# An antibody Fv against a Roizmanbacteria endonuclease

The target is an endonuclease from Candidatus Roizmanbacteria, or possibly one domain of it.

Target sequence: MQYFFYILRCADNSLYSGVTTDLNRRLSEHNGDGNKGAKYTRSHRPVQLVHTEQYEGRSAALRRESEVKNMTKEEKEKLLK

Starting Fv: VH: EVQLVESGGGLVQPGKSLKLSCEASGFTFSSYPMHWVRQAPGRGLESVAYISHDGSEKKYADAVKGRFTVSRDNAKNLLFLQMNILKSEDTAMYYCARNLNLGLYWGQGTMVTVSS VL: DIQMTQSPSSLPASLGDRVTINCQASQDTFGLLNWYQQKPGKAPKLLIYYTNRLDDGVPSRFSGSGSGRDSSFTISSLESEDIGSYYCQQTFSIKTTFGPGTKLEIK

This is the structural model for those sequences.
């Protein structure tokens, strides 16, 4: 099963990260009118995918998500460039 | 300016080894997975190797497993492809490619010719 | 591995034509399908990612569509600079694979 770690740029220029098995579905959920996205992204729409990484295992993707969530915004911005 | 510059190609005899390098600049190299993709003369594109941003995951095409090794030096912004036991079928232009949002952004390539 | 096919393998066309190239994967790619243009003597260039999203700087005459295993790439009005080979790529698997290519030529 392929897992995707991703980073979104939100409307207020903040960054949000997550893990999914379906990038296109998840991006639509984050930008959609309903409540299928994350609480944070619902109040900061629209969001744009700015980084993604691919892993064969869920554990590897979740480790990367945890690592990036512990970064400062400055550190996260360096990943995108 | 984002740049990927491959080097190390050349003419080599079957059974011999060659090491390709790719120097990256203009972006945070350690943030991105990288690929080696090859193209035999007059032929299509074939992915050869993948390496994750930190080198913890590596994948290879079946045709090169056991013979080729991908590696990276994130401190020096270098990607490598060690090619052992070269065969005439390995003759191709070899491209270094940056994986950004699952799209590939390519260098100019380095030519490897395996011939006796 | 995910096998990719493309049709046609060679596509002669006239300036101004609408051209379409088809791509089929051996399994569902969940929209993770890209298109590349390779001009003679040059490295490939990404045109379209995620089935239908244009990369930065790509002219709007290029478009993509698809679902499941089937995708297509369209040039709405062929220009002389569009000559070259076109490749689809599935990126659902880390072991990414390319279609065999379509050579686009001016009649």
């Amino acid at each position: 099963m392929q897992y995707f770690f991703y980073i979104l740029r939100c409307a207020d220029n903040s960054l949000y990260s997550g893990v999914t098995t379906d990038l296109n579905r998840r991006l639509s959920e984050h930008n959609g009118d309903g409540n299928k996205g994350a609480k944070y992204t619902r109040s900061h729409r629209p969001v744009q995918l700015v980084h993604t990484e691919q892993y064969e295992g869920r554990s590897a993707a979740l480790r990367r998500e945890s690592e990036v969530k512990n970064m400062t915004k400055e550190e996260k911005e360096k990943l995108l460039k | 300016e984002v740049q990927l510059v491959e080097s190390g190609g050349g003419l080599v005899q079957p059974g011999k080894s060659l090491k390709l390098s790719c120097e990256a600049s203009g972006f945070t190299f350690s943030s991105y997975p990288m690929h080696w993709v090859r193209q035999a003369p007059g032929r299509g594109l074939e992915s050869v190797a993948y390496i994750s941003h930190d080198g913890s995951e590596k994948k290879y095409a079946d045709a090169v497993k056991g013979r080729f090794t991908v590696s990276r030096d994130n401190a020096k912004n270098l990607l490598f492809l060690q090619m052992n036991i070269l065969k005439s079928e390995d003759t191709a232009m070899y491209y270094c490619a940056r994986n950004l949002n699952l799209g590939l952004y390519w260098g100019q390539g380095t030519m490897v010719t395996v011939s006796s | 591995d995910i096998q990719m096919t493309q049709s046609p393998s060679s596509l002669p066309a006239s300036l101004g034509d609408r051209v379409t190239i088809n791509c089929q994967a051996s399994q569902d790619t969940f929209g993770l399908l890209n298109w590349y243009q390779q001009k003679p003597g040059k490295a490939p260039k990404l045109l379209i990612y995620y089935t239908n999203r244009l990369d930065d700087g790509v002219p709007s005459r290029f478009s993509g569509s698809g679902s499941g295993r089937d995708s297509s790439f369209t040039i709405s009005s062929l220009e002389s600079e569009d000559i070259g080979s076109y490749y689809c790529q599935q990126t659902f698997s880390i072991k990414t694979t390319f279609g065999p290519g379509t050579k686009l030529e001016i009649k």

The site spans strands carrying target Gln2, Phe4 and Gln48 through Glu56, with neighbouring helices contributing Leu23, Arg64 and Leu79. Binder residues are labelled VH or VL and numbered sequentially along each chain. All structures and effects on binding described here are computed, not measured. Each round alters the best design so far, called the parent.

## Round 1: VH L100A

VH L100A ranks worse than the parent. In CDR-H3, Leu100 has no stable target partner, and alanine only grazes target His51, Leu79 and Lys81. VH Tyr32 gains packing against target Leu79, but VH Asn101 loses its hydrogen bond to the target Thr52 backbone, suggesting an indirect cost through the loop.

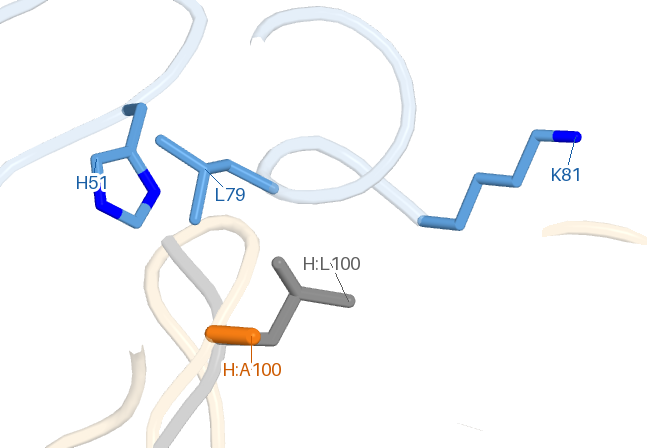
VH L100A near target His51, Leu79 and Lys81, with the old side chain gray, the new one orange and target residues blue. Dashes in these pictures mark polar contacts in a single prediction; only those that persist from model to model count as bonds in the text.

## Round 2: VH H53K and VL R53Y

With VH H53K and VL R53Y, predicted affinity falls sharply. In the parent, VH His53 of CDR-H2 hydrogen-bonds to target Tyr55 and rests against Arg64, while VL Arg53 of CDR-L2 brushes target Leu27. The variant cannot be placed reliably. Replacing a ring with a positive charge beside an arginine is a plausible cost, but neither change is isolated.

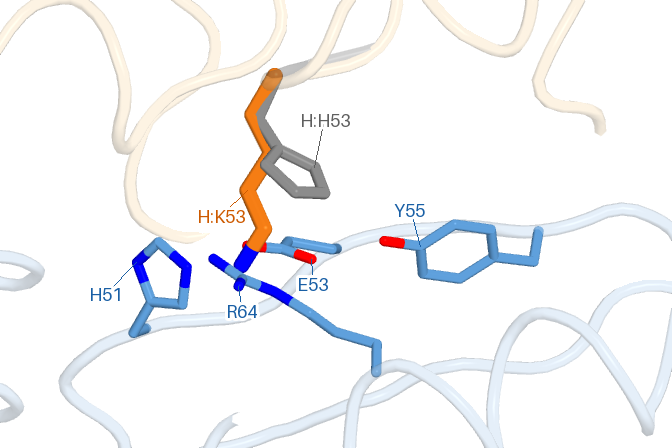
VH H53K with target His51, Glu53, Tyr55 and Arg64.

## Round 3: VL L32R and R53K

The pair VL L32R and R53K ranks far worse. VL Leu32 of CDR-L1 lies against target Phe4 and Leu23, whereas VL Arg53 has only its glancing contact with target Leu27. No dependable binding geometry emerges. A charged arginine would probably suit the nonpolar patch poorly, though the lysine may also contribute.

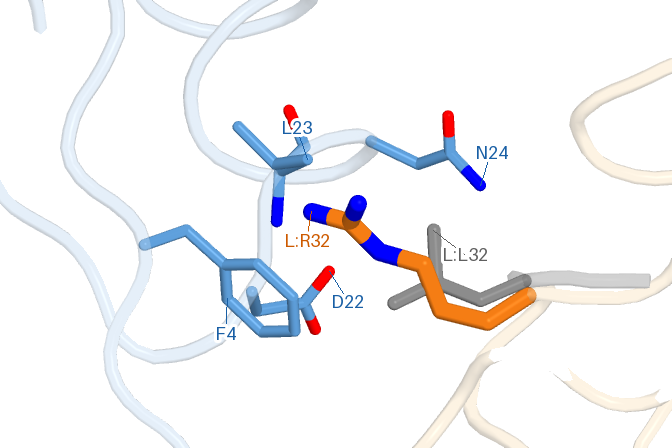
VL L32R with target Phe4, Asp22, Leu23 and Asn24.

## Round 4: VH T28I

Predicted affinity falls with VH T28I. Neither residue at this CDR-H1 position steadily contacts the target, so direct contacts do not explain the result. Elsewhere, VH Tyr32 gains packing with target Leu79, VH Leu102 leaves target Gln54, and VH Glu57 approaches the like charge of target Glu56.

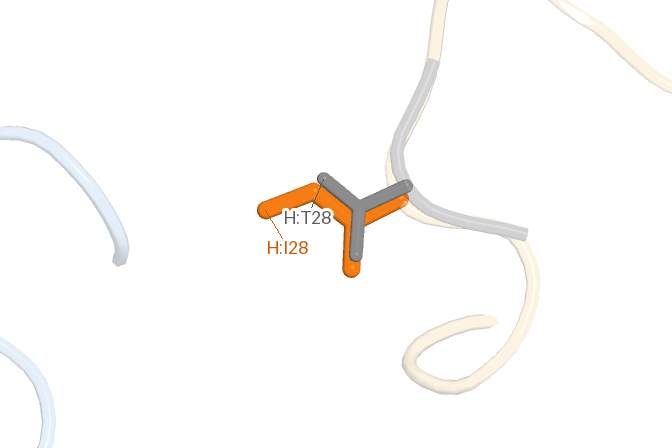
VH T28I, with no target residue close enough to draw.

## Round 5: VL L32N

VL L32N ranks far worse, and its position on the target is uncertain. Asparagine is close to leucine in size, but its amide is costly to bury without hydrogen-bond partners. This single change suggests that the patch formed by target Phe4 and Leu23 needs a nonpolar partner.

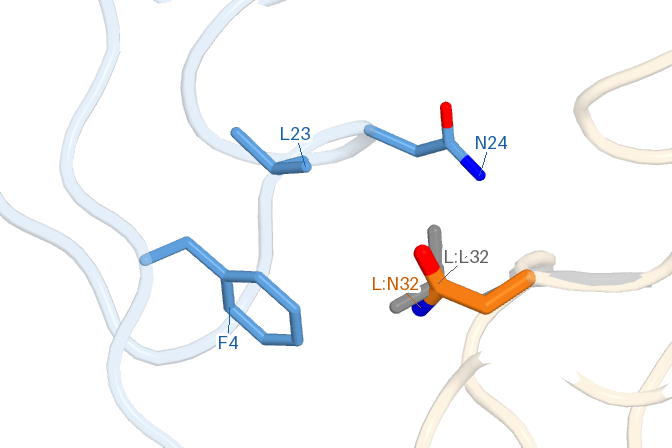
VL L32N with target Phe4, Leu23 and Asn24.

## Round 6: VL F30Q

With VL F30Q, predicted affinity rises, and the variant becomes the parent. The CDR-L1 phenylalanine only skims target Asp22 and Asn24. Glutamine hydrogen-bonds to Asp22 and to the backbone of Leu23 and Asn24, and also lies against Asn24. An amide probably suits this spot because the start of a helix exposes backbone groups that a phenyl ring cannot satisfy.

Other contacts shift: VH Tyr32, Pro33 and Leu100 gain packing, while VL Leu32 leaves target Phe4, VH Leu102 leaves target Gln54, and VH Asn101 loses its bond to target Thr52.

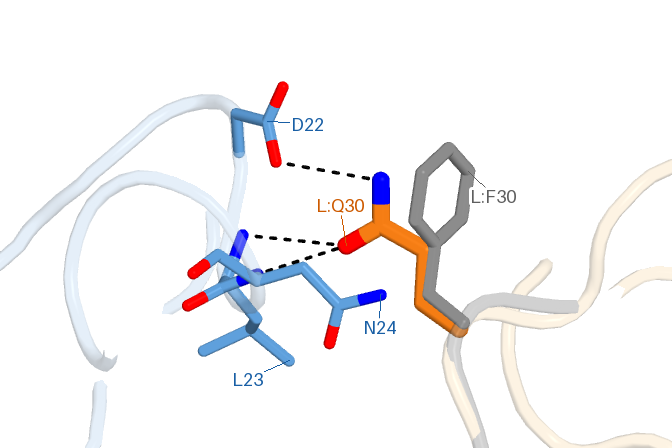
VL F30Q with target Asp22, Leu23 and Asn24.

## Round 7: VH E57R and VL F92L

Together, VH E57R and VL F92L rank far worse. VH Glu57 in CDR-H2 lies against target Tyr55 and Glu56 and bonds to the Glu56 backbone despite the like charge. Arginine trades these contacts for a salt bridge to Glu56. In CDR-L3, leucine keeps the contact of VL Phe92 with target Phe4 but loses its backbone hydrogen bond to Gln2. VH His53 also disengages from target Tyr55 and Arg64. The new charge pair apparently cannot repay these losses.

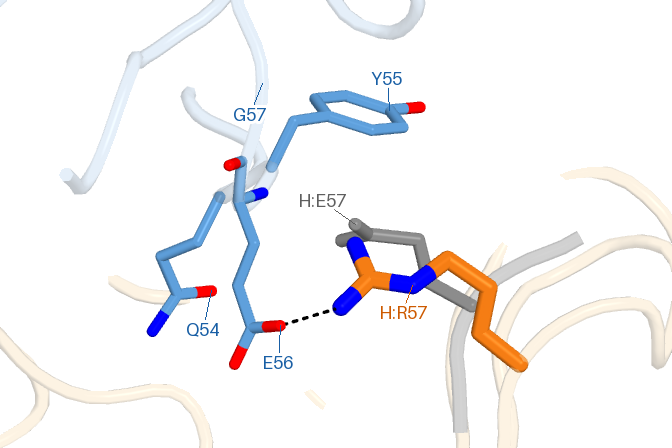
VH E57R with target Gln54, Tyr55, Glu56 and Gly57.

## Round 8: VH Y105I and VL F92I

Predicted affinity falls with VH Y105I and VL F92I. VH position 105, in CDR-H3, has no stable contact in either design. VL Ile92 still meets target Phe4 but, like leucine, lacks the backbone bond to Gln2. The aromatic ring may help position CDR-L3, although both replacements come with a second change.

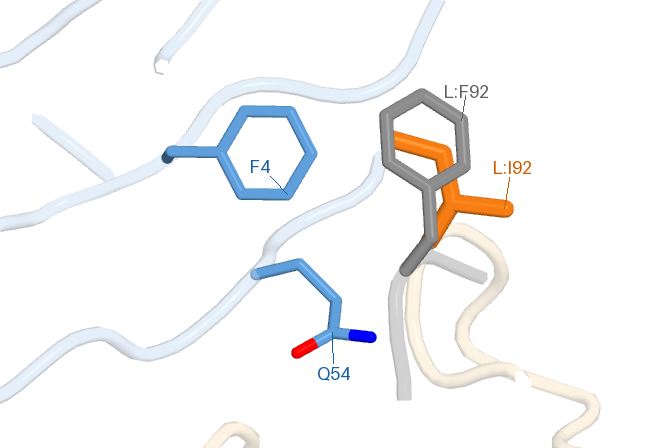
VL F92I with target Phe4 and Gln54.

## Round 9: VH E57V and VL L32W

Combining VH E57V with VL L32W gives a design that ranks far worse and has no trustworthy placement. Valine removes the polar side chain beside target Tyr55 and Glu56, and tryptophan puts a large ring where VL Leu32 meets target Leu23. Crowding is plausible, but the two effects cannot be separated.

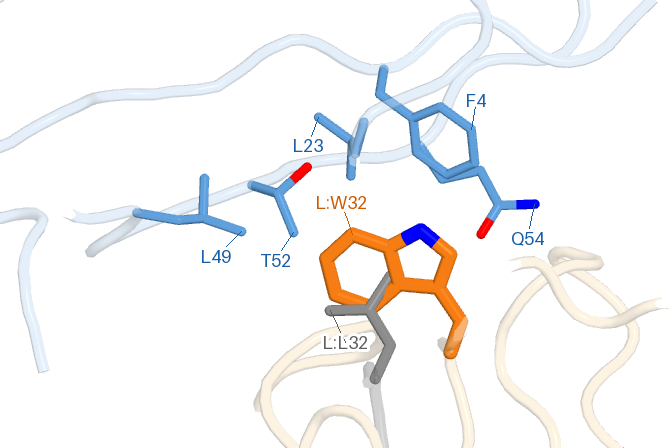
VL L32W with target Phe4, Leu23, Leu49, Thr52 and Gln54.

## Round 10: VH P33S and VL I94P

VH P33S with VL I94P ranks worse. Serine gives up the contact between VH Pro33 and target Glu53. In CDR-L3, proline retains the packing of VL Ile94 against target Gln54 but loses the backbone hydrogen bond to Gln2, possibly because proline has no backbone NH. Either loss could matter.

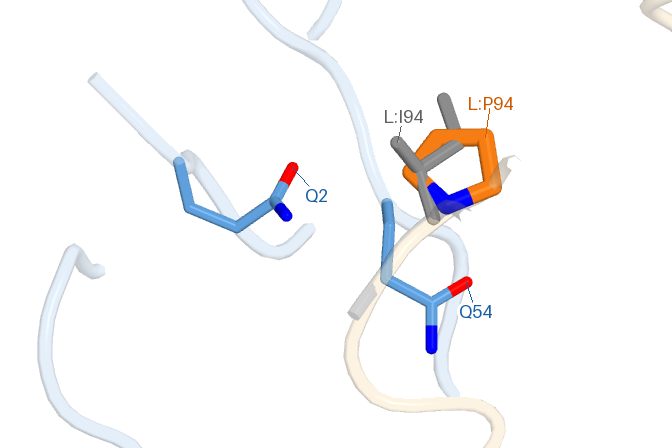
VL I94P with target Gln2 and Gln54.

## Round 11: VH L100A and N101S

With VH L100A and N101S, predicted affinity rises, and both changes are kept. In the parent, VH Leu100 touches target Leu80 and Lys81, and VH Asn101 touches Leu80. Alanine makes no lasting contact, while serine hydrogen-bonds to the Leu80 backbone. VH Tyr32 gains a bond to the target Leu79 backbone, and VL Ile94 settles against target Tyr55 and Glu56.

Smaller CDR-H3 side chains may let the Fv seat better. L100A alone ranks worse in round 1, but on a different parent, so serine cannot take sole credit.

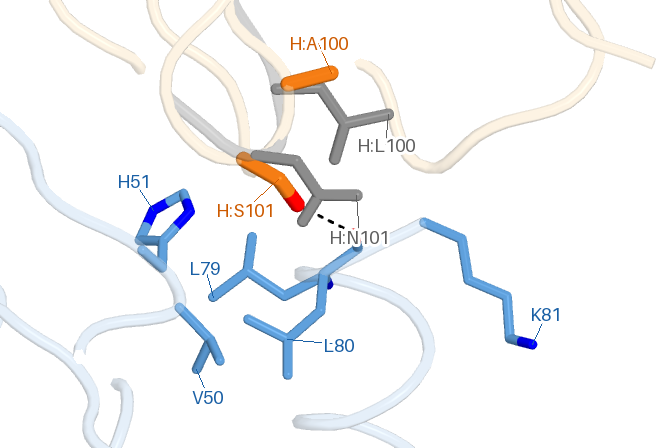
VH L100A and N101S with target Val50, His51, Leu79, Leu80 and Lys81.

## Round 12: VH S31Q and E57Q

The pair VH S31Q and E57Q ranks better and is carried forward. In CDR-H1, Gln31 keeps serine's backbone bond to target Arg64, adds a side-chain bond to it, and reaches target Met71 and Leu79. VH Gln57 keeps the bond to the target Glu56 backbone and now rests against that residue, giving up contacts with Tyr55 and Gly57. VH Lys59 loses its packing against target Glu56. Longer reach at VH 31 and removal of a negative charge at VH 57 may both help.

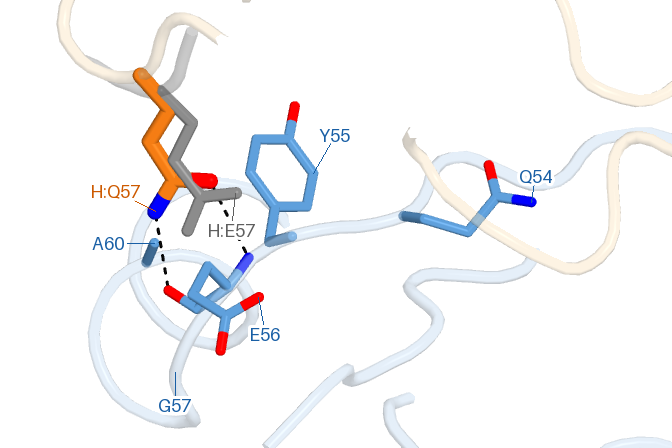
VH E57Q with target Gln54, Tyr55, Glu56, Gly57 and Ala60.

## Round 13: VL I94M

VL I94M ranks about the same, so the parent stays. Methionine preserves the backbone bond to target Gln2 and the packing along Gln54, Tyr55 and Glu56, losing only the packing against Gln2. A flexible nonpolar chain seems an adequate substitute for a branched one.

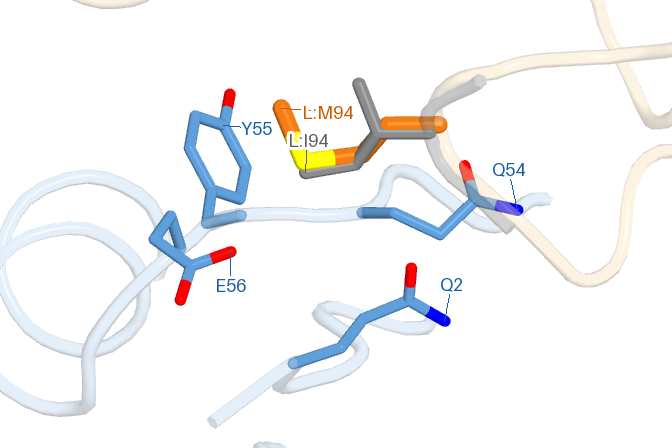
VL I94M with target Gln2, Gln54, Tyr55 and Glu56.

## Round 14: VL T29I

VL T29I leaves predicted affinity essentially unchanged and is not kept. Neither threonine nor isoleucine at this CDR-L1 position holds a target contact. VH Leu102 shifts from target Val50 to Leu49 and Thr52, with no evident net benefit.

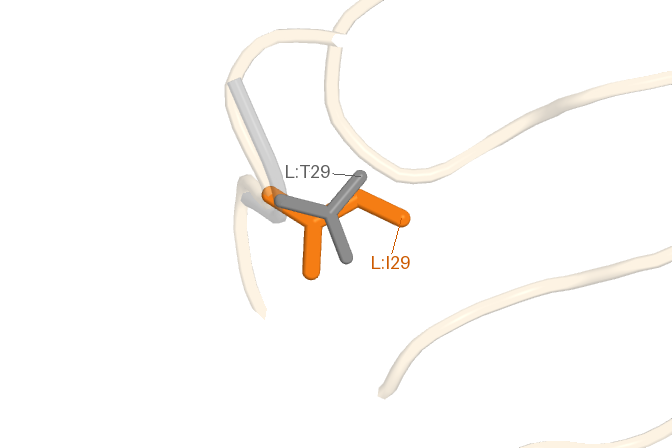
VL T29I, with no target residue near enough to show.

## Round 15: VH S52N and VL I94M

VH S52N with VL I94M ranks about level with the parent, which is retained. Serine and asparagine at this CDR-H2 position both merely brush target Tyr55. VL Met94 keeps the backbone bond to target Gln2 and lies against Gln54 and Tyr55, though no longer against Gln2 or Glu56.

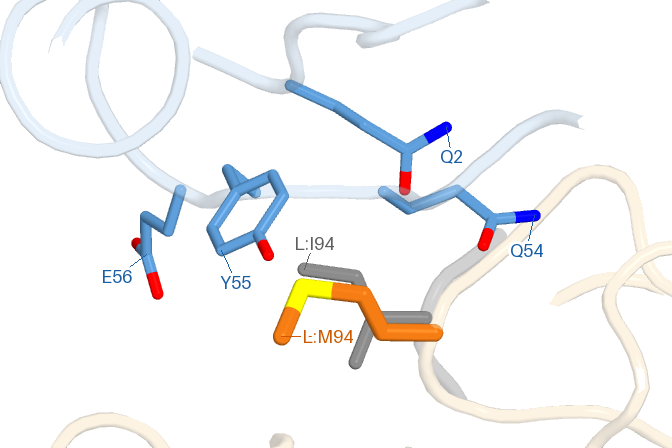
VL I94M beside target Gln2, Gln54, Tyr55 and Glu56.

## Round 16: VL D55E and I94M

Predicted affinity holds roughly steady with VL D55E and I94M, and neither is adopted. VL Asp55 in CDR-L2 forms a salt bridge with target Lys81 that the longer glutamate does not maintain, while methionine behaves as in round 13. This bridge to the target's last residue may be too exposed or mobile to contribute much.

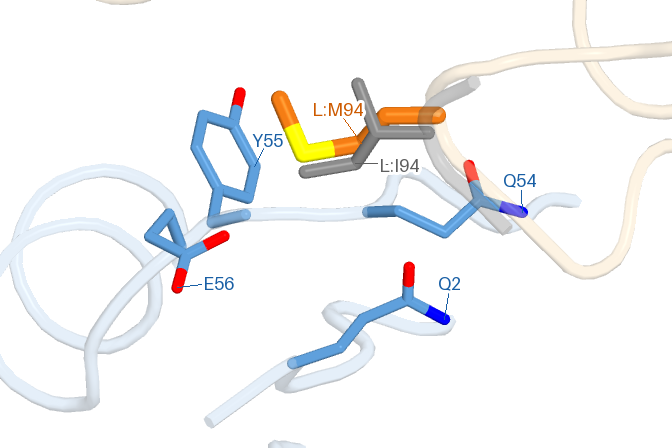
VL I94M near target Gln2, Gln54, Tyr55 and Glu56.

## Round 17: VH K59H and VL Y49W

The combination of VH K59H and VL Y49W ranks about the same and is set aside. Histidine reduces the salt bridge between VH Lys59 and target Glu56 to a faint contact. In the VL framework, Tyr49 rests against target Lys81, whereas tryptophan only grazes Val50. VL Phe92 also loses its backbone bond to target Gln54. The contacts do not explain why these losses cost so little.

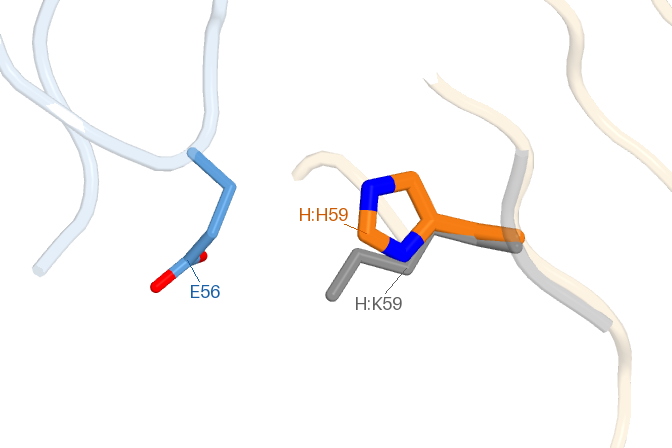
VH K59H with target Glu56.

## Round 18: VH S52N

On its own, VH S52N makes no appreciable difference to predicted affinity, and the parent stands. Asparagine, like serine, makes only marginal contact with target Tyr55, in agreement with round 15.

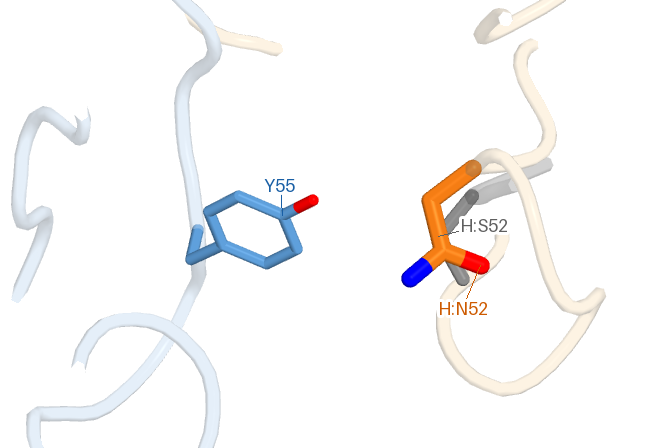
VH S52N with target Tyr55.

## The resulting design

The best design comes from round 12 and carries VL F30Q with VH S31Q, E57Q, L100A and N101S. It ranks far better than the start, and its interface is predicted with confidence.

Final Fv: VH: EVQLVESGGGLVQPGKSLKLSCEASGFTFSQYPMHWVRQAPGRGLESVAYISHDGSQKKYADAVKGRFTVSRDNAKNLLFLQMNILKSEDTAMYYCARNASLGLYWGQGTMVTVSS VL: DIQMTQSPSSLPASLGDRVTINCQASQDTQGLLNWYQQKPGKAPKLLIYYTNRLDDGVPSRFSGSGSGRDSSFTISSLESEDIGSYYCQQTFSIKTTFGPGTKLEIK

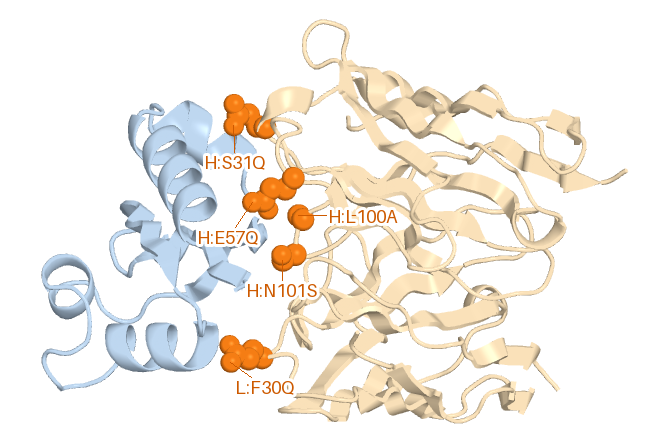
The final complex, with the target pale blue, the binder pale orange and side chains that differ from the start as orange spheres.

## What this target wants from a binder

In CDR-L1, the predictions favor glutamine at VL 30 to hydrogen-bond with target Asp22 through Asn24, and a medium-sized nonpolar leucine at VL 32 against target Phe4 and Leu23. Single changes support both. In CDR-L3, they favor preserving the backbone bonds to target Gln2, with phenylalanine at VL 92 and isoleucine or methionine at VL 94.

The VH preferences rest mostly on paired changes. They point to Gln31 reaching target Arg64, Met71 and Leu79, His53 against target Tyr55 and Arg64, and neutral Gln57 beside target Glu56. In CDR-H3 they favor the small pair Ala100 and Ser101, with the serine bonding to target Gln54 and the Thr52 backbone in the final model.

The predictions disfavor asparagine at VL 32 and isoleucine at VH 28. With less certainty, they also argue against charge or bulk at VL 32, aliphatic residues at VL 92, proline at VL 94, and positive residues at VH 53 or 57. Overall, they favor hydrogen bonds involving the backbone and well-fitted nonpolar contacts over salt bridges.